# Mutations in a minibinder against an HNH endonuclease

The site on this HNH endonuclease posed a mixed chemical problem: its helical surface interspersed hydrophobic side chains, which favor burial, with charged ones, which need water or a polar partner. A 77-residue helical minibinder had to accommodate both. All structures and outcomes described here were computational predictions, untested in the laboratory.

Target sequence: MGKNWDWSYQKGREKRMELEVDARMHNMPFDPRKIPLHSHCGTMQSHFNKGWQSVRAIDIQLRVDGQQSYKNAREALKKRFGESNGR

Starting binder sequence: SKKKLKKKIKEVLKFIKEKDGSEHLNYIKKNFTEIFELMLEILDENPDMSEENLRFILEILTKLKKTFKSLIKMANQ

Predicted structure:
Amino acid sequence: MGKNWDWSYQKGREKRMELEVDARMHNMPFDPRKIPLHSHCGTMQSHFNKGWQSVRAIDIQLRVDGQQSYKNAREALKKRFGESNGR
Amino acid sequence: SKKKLKKKIKEVLKFIKEKDGSEHLNYIKKNFTEIFELMLEILDENPDMSEENLRFILEILTKLKKTFKSLIKMANQ
């Protein structure tokens, strides 16, 4: 019982961050009020919604900034040295 | 020098591994660790690396270290 609720909560957090970070990385709009359907079970959907709503703007900004820096650095090293052609 | 640069990369790796972080810092630590380990691989596979190439890697390392420190500050707010 608690495992399904914890799982749904974490899925809500994961999905919110996945979609919002992706939108930010591509300069696309994102509406945090449009929560996806996760489960037809009302209790599981309620926990998903709580996870989704627990995500803060700083959570997203940290991941966006980190991902952009990582992407830029990896691309620069790859272009200069060619070490990751098979990756 | 190449030896000095490798030492700096390893010091930065130790610094980020020792930071106890939020879920977001731990997520970012994985990516930053990967890039620093890639830098070490490049240095190991290229024994006669030019000074220009060493400075290129050092510049990237410096920028990434500054970014990671900024993210720590944001996470502590």
């Amino acid at each position: 019982m608690g495992k399904n609720w914890d799982w749904s909560y974490q899925k809500g957090r994961e999905k919110r961050m996945e979609l919002e970070v992706d939108a930010r990385m591509h300069n696309m709009p994102f509406d945090p009020r449009k929560i996806p359907l996760h489960s037809h079970c009302g209790t599981m959907q309620s926990h998903f919604n709580k996870g989704w709503q627990s995500v803060r703007a700083i959570d997203i900004q940290l991941r966006v900034d980190g991902q952009q820096s990582y992407k830029n650095a990896r691309e620069a090293l790859k272009k200069r040295f060619g070490e990751s052609n098979g990756r | 020098s190449k030896k000095k640069l490798k030492k700096k990369i390893k010091e930065v790796l130790k610094f980020i591994k020792e930071k106890d972080g939020s879920e977001h810092l731990n997520y970012i630590k994985k990516n930053f660790t990967e890039i620093f380990e890639l830098m070490l691989e490049i240095l190991d596979e290229n024994p006669d690396m030019s000074e220009e190439n060493l400075r290129f890697i050092l510049e990237i390392l410096t920028k990434l270290k500054k970014t990671f420190k900024s993210l720590i500050k944001m996470a502590n707010q």

In the starting model, binder helices 2 and 3 ran along the target from Leu62, past Tyr70, to Leu77 and Phe81, with salt bridges to target Arg13 and Arg80 at either end. Each candidate was compared with the parent sequence, the best design up to that point. All mutations were in the binder.

## The helix 2 flank and the Arg80 end

The first candidate, p.Glu41Tyr, was predicted to leave binding essentially unchanged. Neither side chain at this helix 2 position made lasting contact with the target, so the aromatic ring apparently had nothing to bury. The starting design remained the parent sequence.

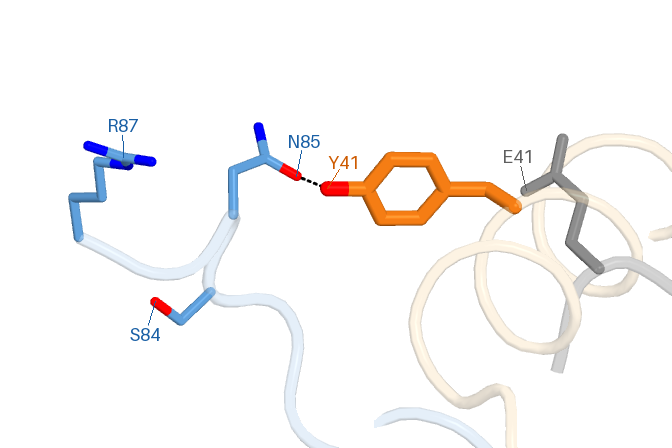
The p.Glu41Tyr site with target Ser84, Asn85 and Arg87; close-ups show old side chains in gray, new ones in orange and target residues in blue. Each close-up shows one of several predicted models, with close polar atoms joined by dashes; the text counts only contacts that most of the models share.

Combining p.Ile35Tyr, p.Glu41Asp and p.Ala75Ser was predicted to impair binding severely, and no reliable complex emerged. Binder Ile35 had nestled among target Tyr70, Ala73 and Arg74, Ala75 had touched target Leu62, and Glu41 had no steady partner. Crowding by the larger tyrosine was a plausible cause, although it was not tested alone.

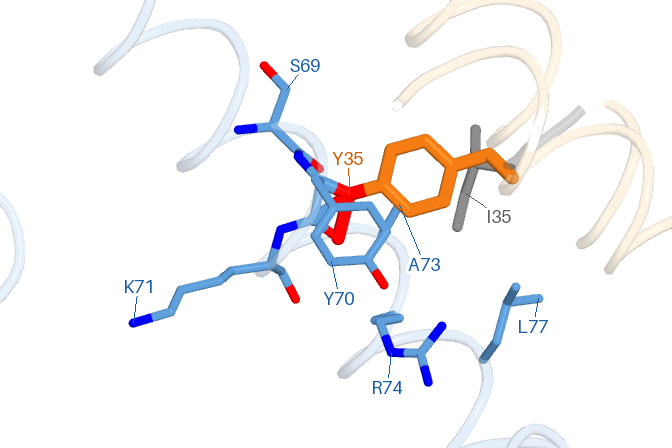
The p.Ile35Tyr site with target Tyr70, Ala73, Arg74 and Leu77.

A candidate with p.Tyr27Gln, p.Asn31Ser and p.Phe56Met was predicted to bind about as well as the parent sequence. On helix 2, Gln27 stayed against target Arg63 but lost the tyrosine's packing and hydrogen bond with Gln67, while Ser31 still met target Tyr70. On helix 3, Met56 retained target Ala76 and Arg80 but not Phe81. The lost contacts appeared dispensable.

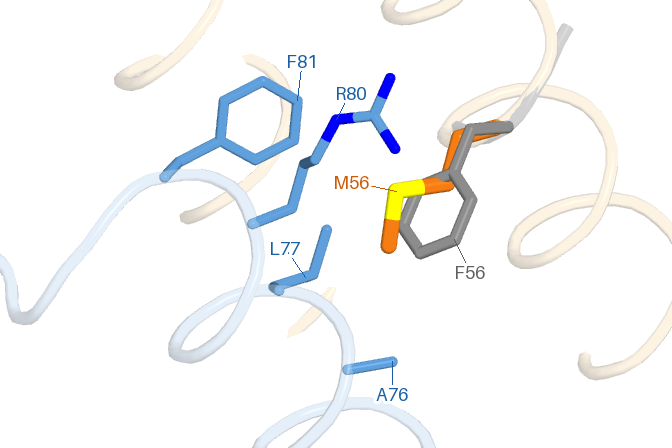
The p.Phe56Met site with target Ala76, Arg80 and Phe81.

The p.Leu38Met mutation made no appreciable difference to predicted binding. Methionine rested on target Leu77 as leucine had, suggesting that either hydrophobic shape served.

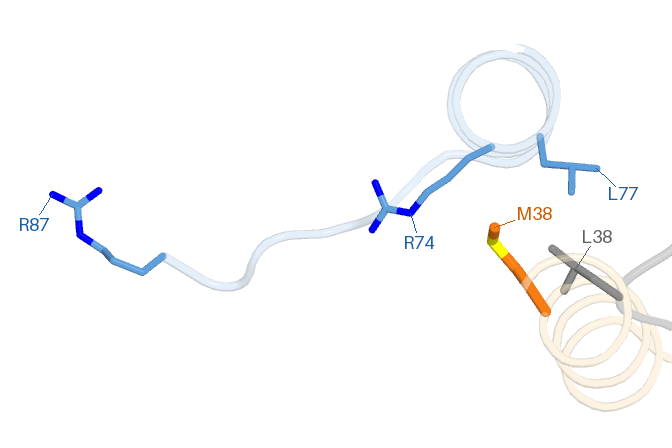
The p.Leu38Met site with target Arg74, Leu77 and Arg87.

Predicted binding also held steady with p.Glu52Arg, p.Phe56Leu and p.Gln77Asp. Binder Arg52 replaced the salt bridge to target Arg80 with a close approach of like charges, and Leu56 kept only Arg80 of the phenylalanine's partners. The binder's last residue had no steady partner in either form. The salt bridge therefore seemed nonessential, perhaps because water screens charges at an interface edge.

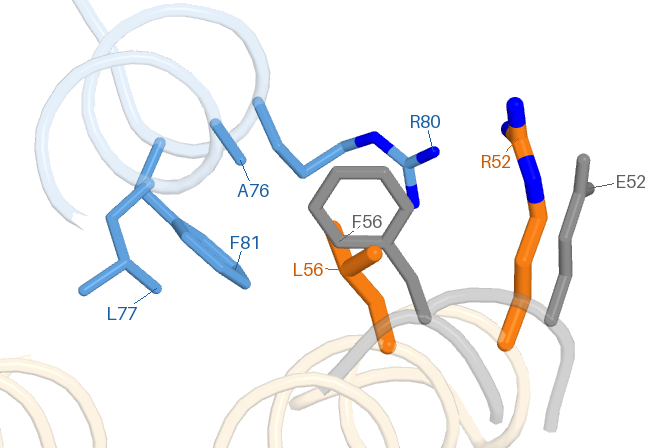
The p.Phe56Leu and p.Glu52Arg sites with target Ala76, Arg80 and Phe81.

## The region from Leu62 to Tyr70

Together, p.Lys8Glu, p.Glu23Pro and p.Tyr27Asn were predicted to impair binding. Position 8, on helix 1, stayed out of the interface. Binder Pro23 gave up the salt bridge to target Arg13 and only grazed Glu14, while Asn27 merely brushed target Gln67. Binder His24 also lost its hold on target Asp59 and Leu62. Proline lacks a backbone hydrogen-bond donor and may have disturbed this end of helix 2, but its effect was not isolated.

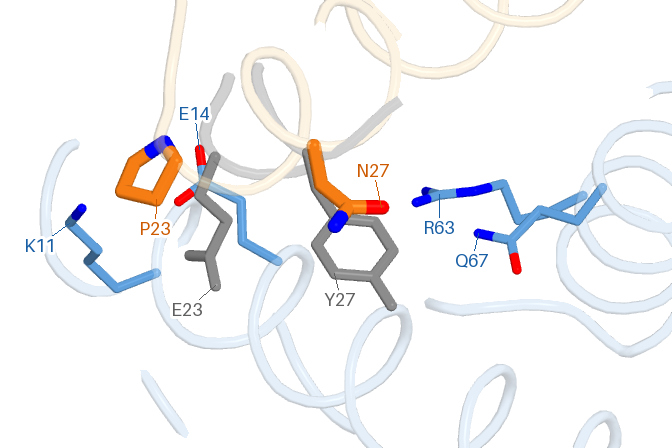
The p.Glu23Pro and p.Tyr27Asn sites with target Glu14, Arg63 and Gln67, the old binder superposed on the new pose.

The combination of p.Glu52Leu, p.Leu71Phe and p.Ala75Val was predicted to be neutral for binding. On helix 3, Phe71 extended beyond target Leu62 to Asp65 and Gly66, whereas Val75 made only glancing contact with Leu62. Binder Leu52 forfeited the salt bridge to target Arg80. Gains and losses may have cancelled, or each may have mattered little.

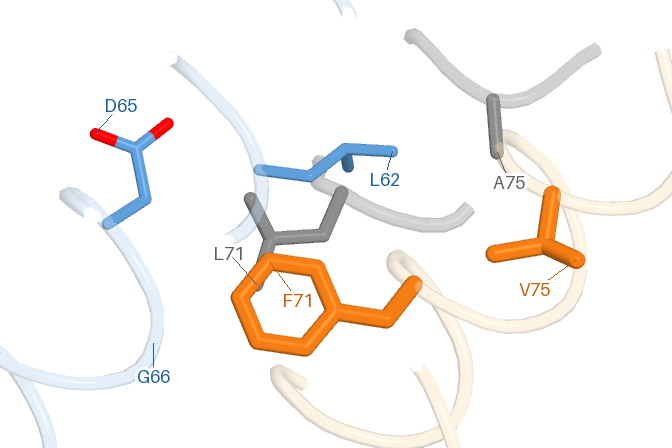
The p.Leu71Phe and p.Ala75Val sites with target Leu62, Asp65 and Gly66.

Alone, p.Leu71Val left predicted binding about the same. The shorter side chain no longer reached target Leu62, while binder His24 gained packing with target Arg63 and binder Phe32 with target Tyr70. The contact at position 71 thus appeared expendable. The parent sequence was still the starting design.

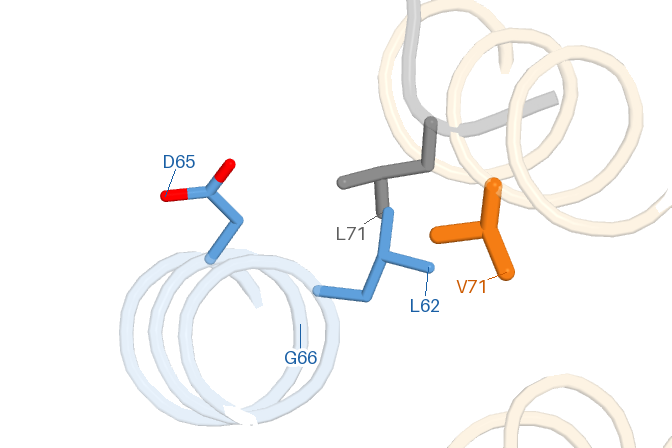
The p.Leu71Val site with target Leu62, Asp65 and Gly66.

The p.Asn31Leu mutation was predicted to improve binding. Asparagine had lain against target Tyr70; leucine covered both Tyr70 and Gln67, and binder Glu34 now also leaned on Tyr70. A nonpolar side chain probably suited the aromatic ring better than an amide or the serine tried earlier, since it could be buried without stripping water from a polar group. This candidate became the parent sequence.

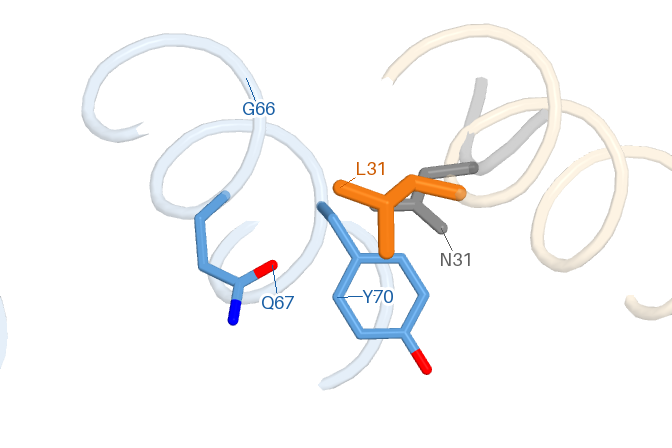
The p.Asn31Leu site with target Gly66, Gln67 and Tyr70.

Adding p.His24Asp, p.Tyr27Ile and p.Phe32Tyr was predicted to improve binding further. Binder His24 had touched target Met17, Asp59 and Leu62 and hydrogen-bonded to Asp59 and Arg63. Asp24 instead formed salt bridges with target Arg13 and Arg63, despite lying near the like-charged Asp59, and binder Glu23 relinquished Arg13.

Binder Ile27 stayed against target Arg63 without the hydrogen bond to Gln67, and Leu31 also lost Gln67. Binder Tyr32 hydrogen-bonded to target Ser69, where phenylalanine had only rested on Gly66 and Ser69. Better charge pairing and the added hydroxyl were both plausible contributors, but could not be separated. All three mutations joined Leu31 in the parent sequence.

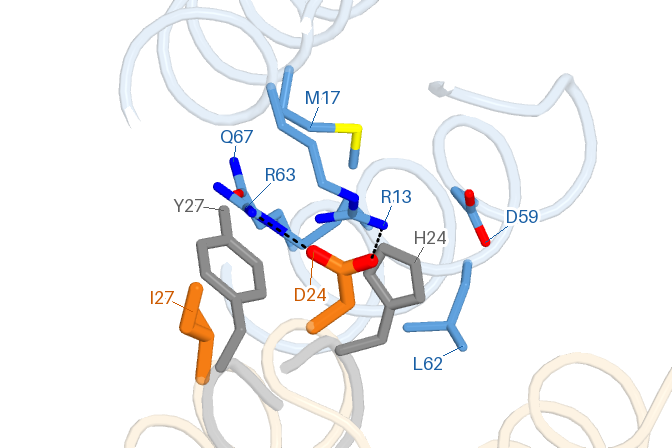
The p.His24Asp and p.Tyr27Ile sites with target Arg13, Asp59, Arg63 and Gln67.

With p.Glu23Ile, the binder was predicted to bind far worse, and its placement became uncertain. Binder Glu23 had only skimmed target Gln10, so contacts did not explain the loss. The glutamate may have supported helix 2 or complemented the nearby arginines at a distance.

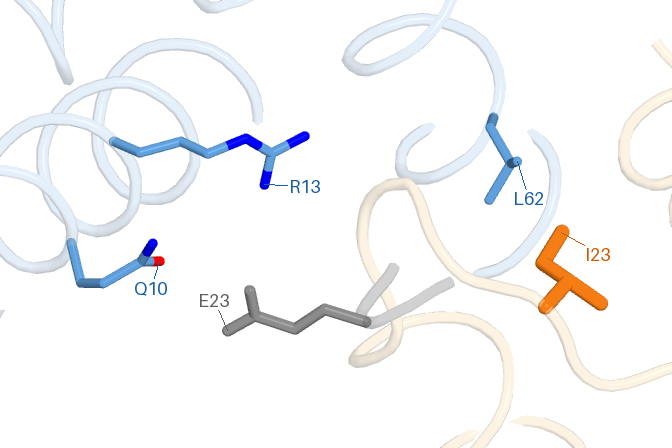
The p.Glu23Ile site with target Gln10, Arg13 and Leu62, the variant superposed on the earlier pose.

The reversions p.Asp24His, p.Leu31Asn and p.Tyr32Phe were predicted to impair binding. Binder His24 regained target Met17 and hydrogen-bonded to Arg63, but the salt bridges disappeared. Binder Asn31 still met target Tyr70, and Phe32 exchanged the hydrogen bond to target Ser69 for packing on Ser69 and Tyr70. This supported the three replaced residues as a group and suggested that Ile27 alone was insufficient.

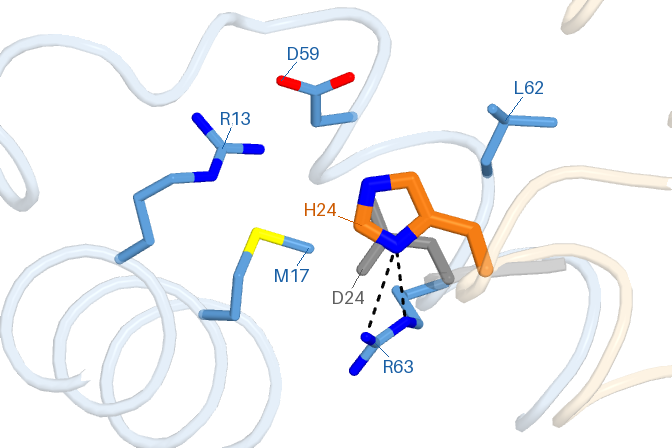
The p.Asp24His site with target Arg13, Met17, Asp59 and Arg63.

## Helix 3 and the hydrophobic face

A candidate carrying p.Leu43Ile, p.Glu52Lys and p.Leu71Lys was predicted to bind much worse and had no dependable binding geometry. Binder Leu43 had lacked a steady target partner, Glu52 had paired with target Arg80, and Leu71 had covered target Leu62 and Gly66. Because arginine at position 52 had been tolerated in an earlier background, charge reversal seemed an incomplete explanation. Lysine beside a hydrophobic patch, or altered packing within the binder at position 43, could have contributed.

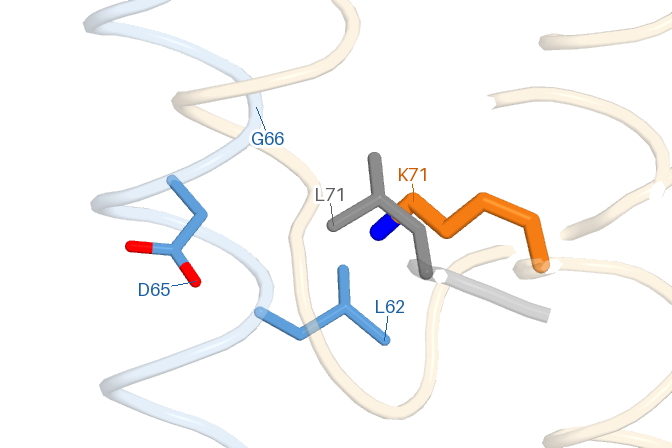
The p.Leu71Lys site with target Leu62, Asp65 and Gly66, the variant superposed on the earlier pose.

The mutations p.Ile28Phe, p.Ile57Ser and p.Leu71Ile were together predicted to impair binding. Binder Phe28 added target Gln67 to its contacts with Arg63 and Gly66, but Ser57 scarcely reached target Phe81, and Ile71 retained only target Leu62. Binder Tyr32 switched its hydrogen bond from target Ser69 to the Gly66 backbone. Weaker burial of Phe81 or displacement by the bulky Phe28 may have outweighed the added contacts.

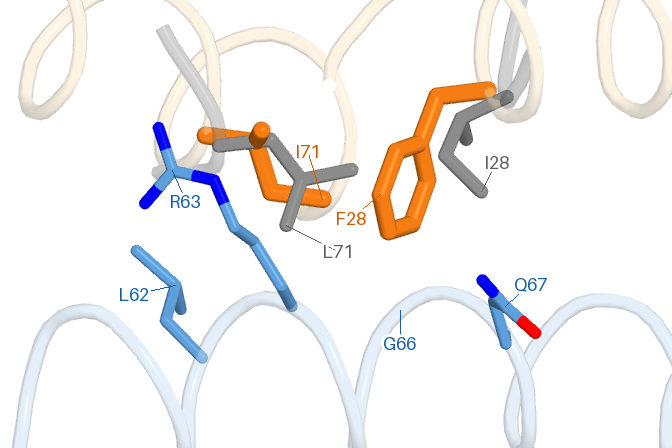
The p.Ile28Phe and p.Leu71Ile sites with target Leu62, Arg63, Gly66 and Gln67, the old binder superposed on the new pose.

On its own, p.Leu61Ala was predicted to impair binding greatly, leaving the complex poorly defined. Binder Leu61 had made no persistent target contact, so the interface offered no explanation. Shortening it may have loosened the packing that held the binder's helices in place.

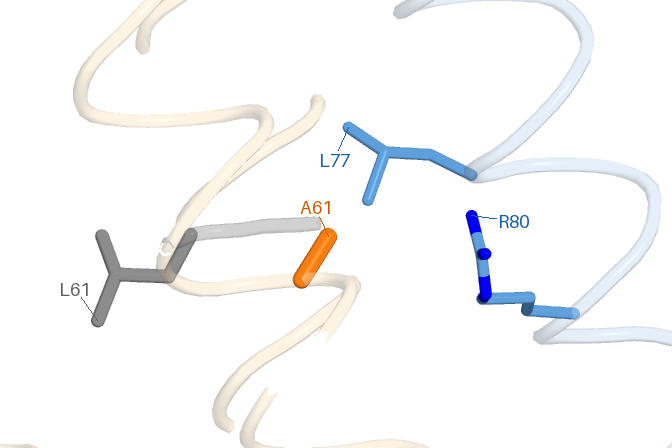
The p.Leu61Ala site with target Leu77 and Arg80.

A candidate with p.Ile28Ala, p.Met39Lys and p.Phe56Asn was predicted to bind far worse, with no trustworthy placement. Binder Ile28 had lain on target Arg63 and Gly66, Met39 on Leu77, and Phe56 on Ala76, Arg80 and Phe81. Smaller, charged or polar replacements probably removed hydrophobic burial, although their separate costs were unknown. The parent sequence was retained.

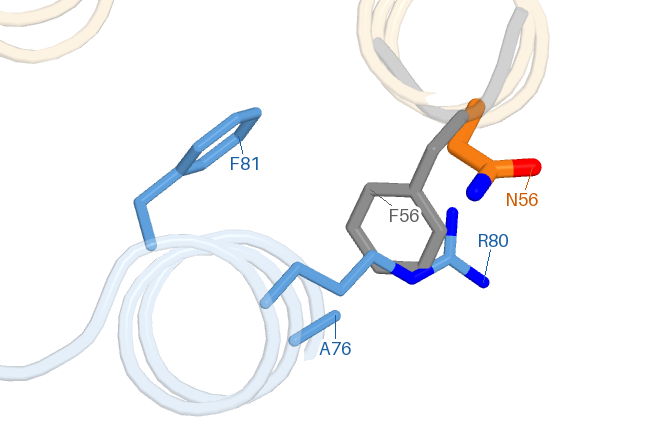
The p.Phe56Asn site with target Ala76, Arg80 and Phe81.

## The interface as a whole

The best design carried p.His24Asp, p.Tyr27Ile, p.Asn31Leu and p.Phe32Tyr, all on helix 2. It was predicted to bind far better than the starting design, with a well-defined interface.

Final binder sequence: SKKKLKKKIKEVLKFIKEKDGSEDLNIIKKLYTEIFELMLEILDENPDMSEENLRFILEILTKLKKTFKSLIKMANQ

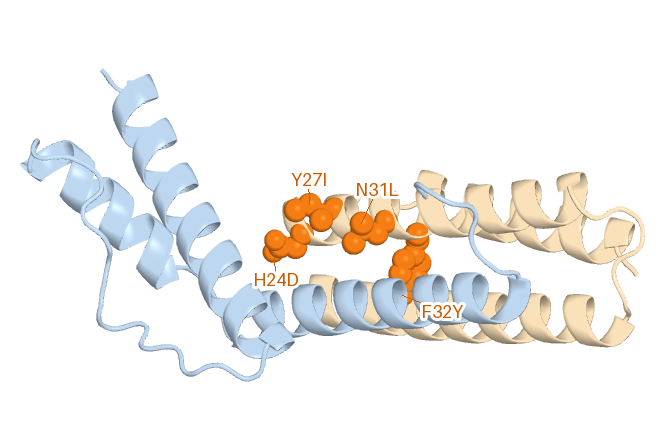
The final complex, with the target in pale blue, the binder in pale orange and side chains differing from the start as orange spheres.

The predictions favored a continuous hydrophobic face with matched polar groups beside it. Binder Leu31 and Ile35 covered target Tyr70; Leu38, Met39, Ile42, Met49, Phe56, Ile57 and Ile60 surrounded target Leu77 and Phe81; and Leu71 and Met74 met target Leu62. Leucine at position 31 was the only individually demonstrated predicted gain. Favored as a set were an acid at 24 for target Arg13 and Arg63, isoleucine at 27 against Arg63, and tyrosine at 32 for target Ser69.

Binder positions 38, 56 and 71 accepted other hydrophobic residues, and the salt bridge from position 52 appeared optional. The predictions disfavored combinations that put charged or polar residues on the hydrophobic face, or aromatic bulk at positions 28 or 35. They also favored keeping binder Glu23 and Leu61, which mattered despite making little or no contact with the target.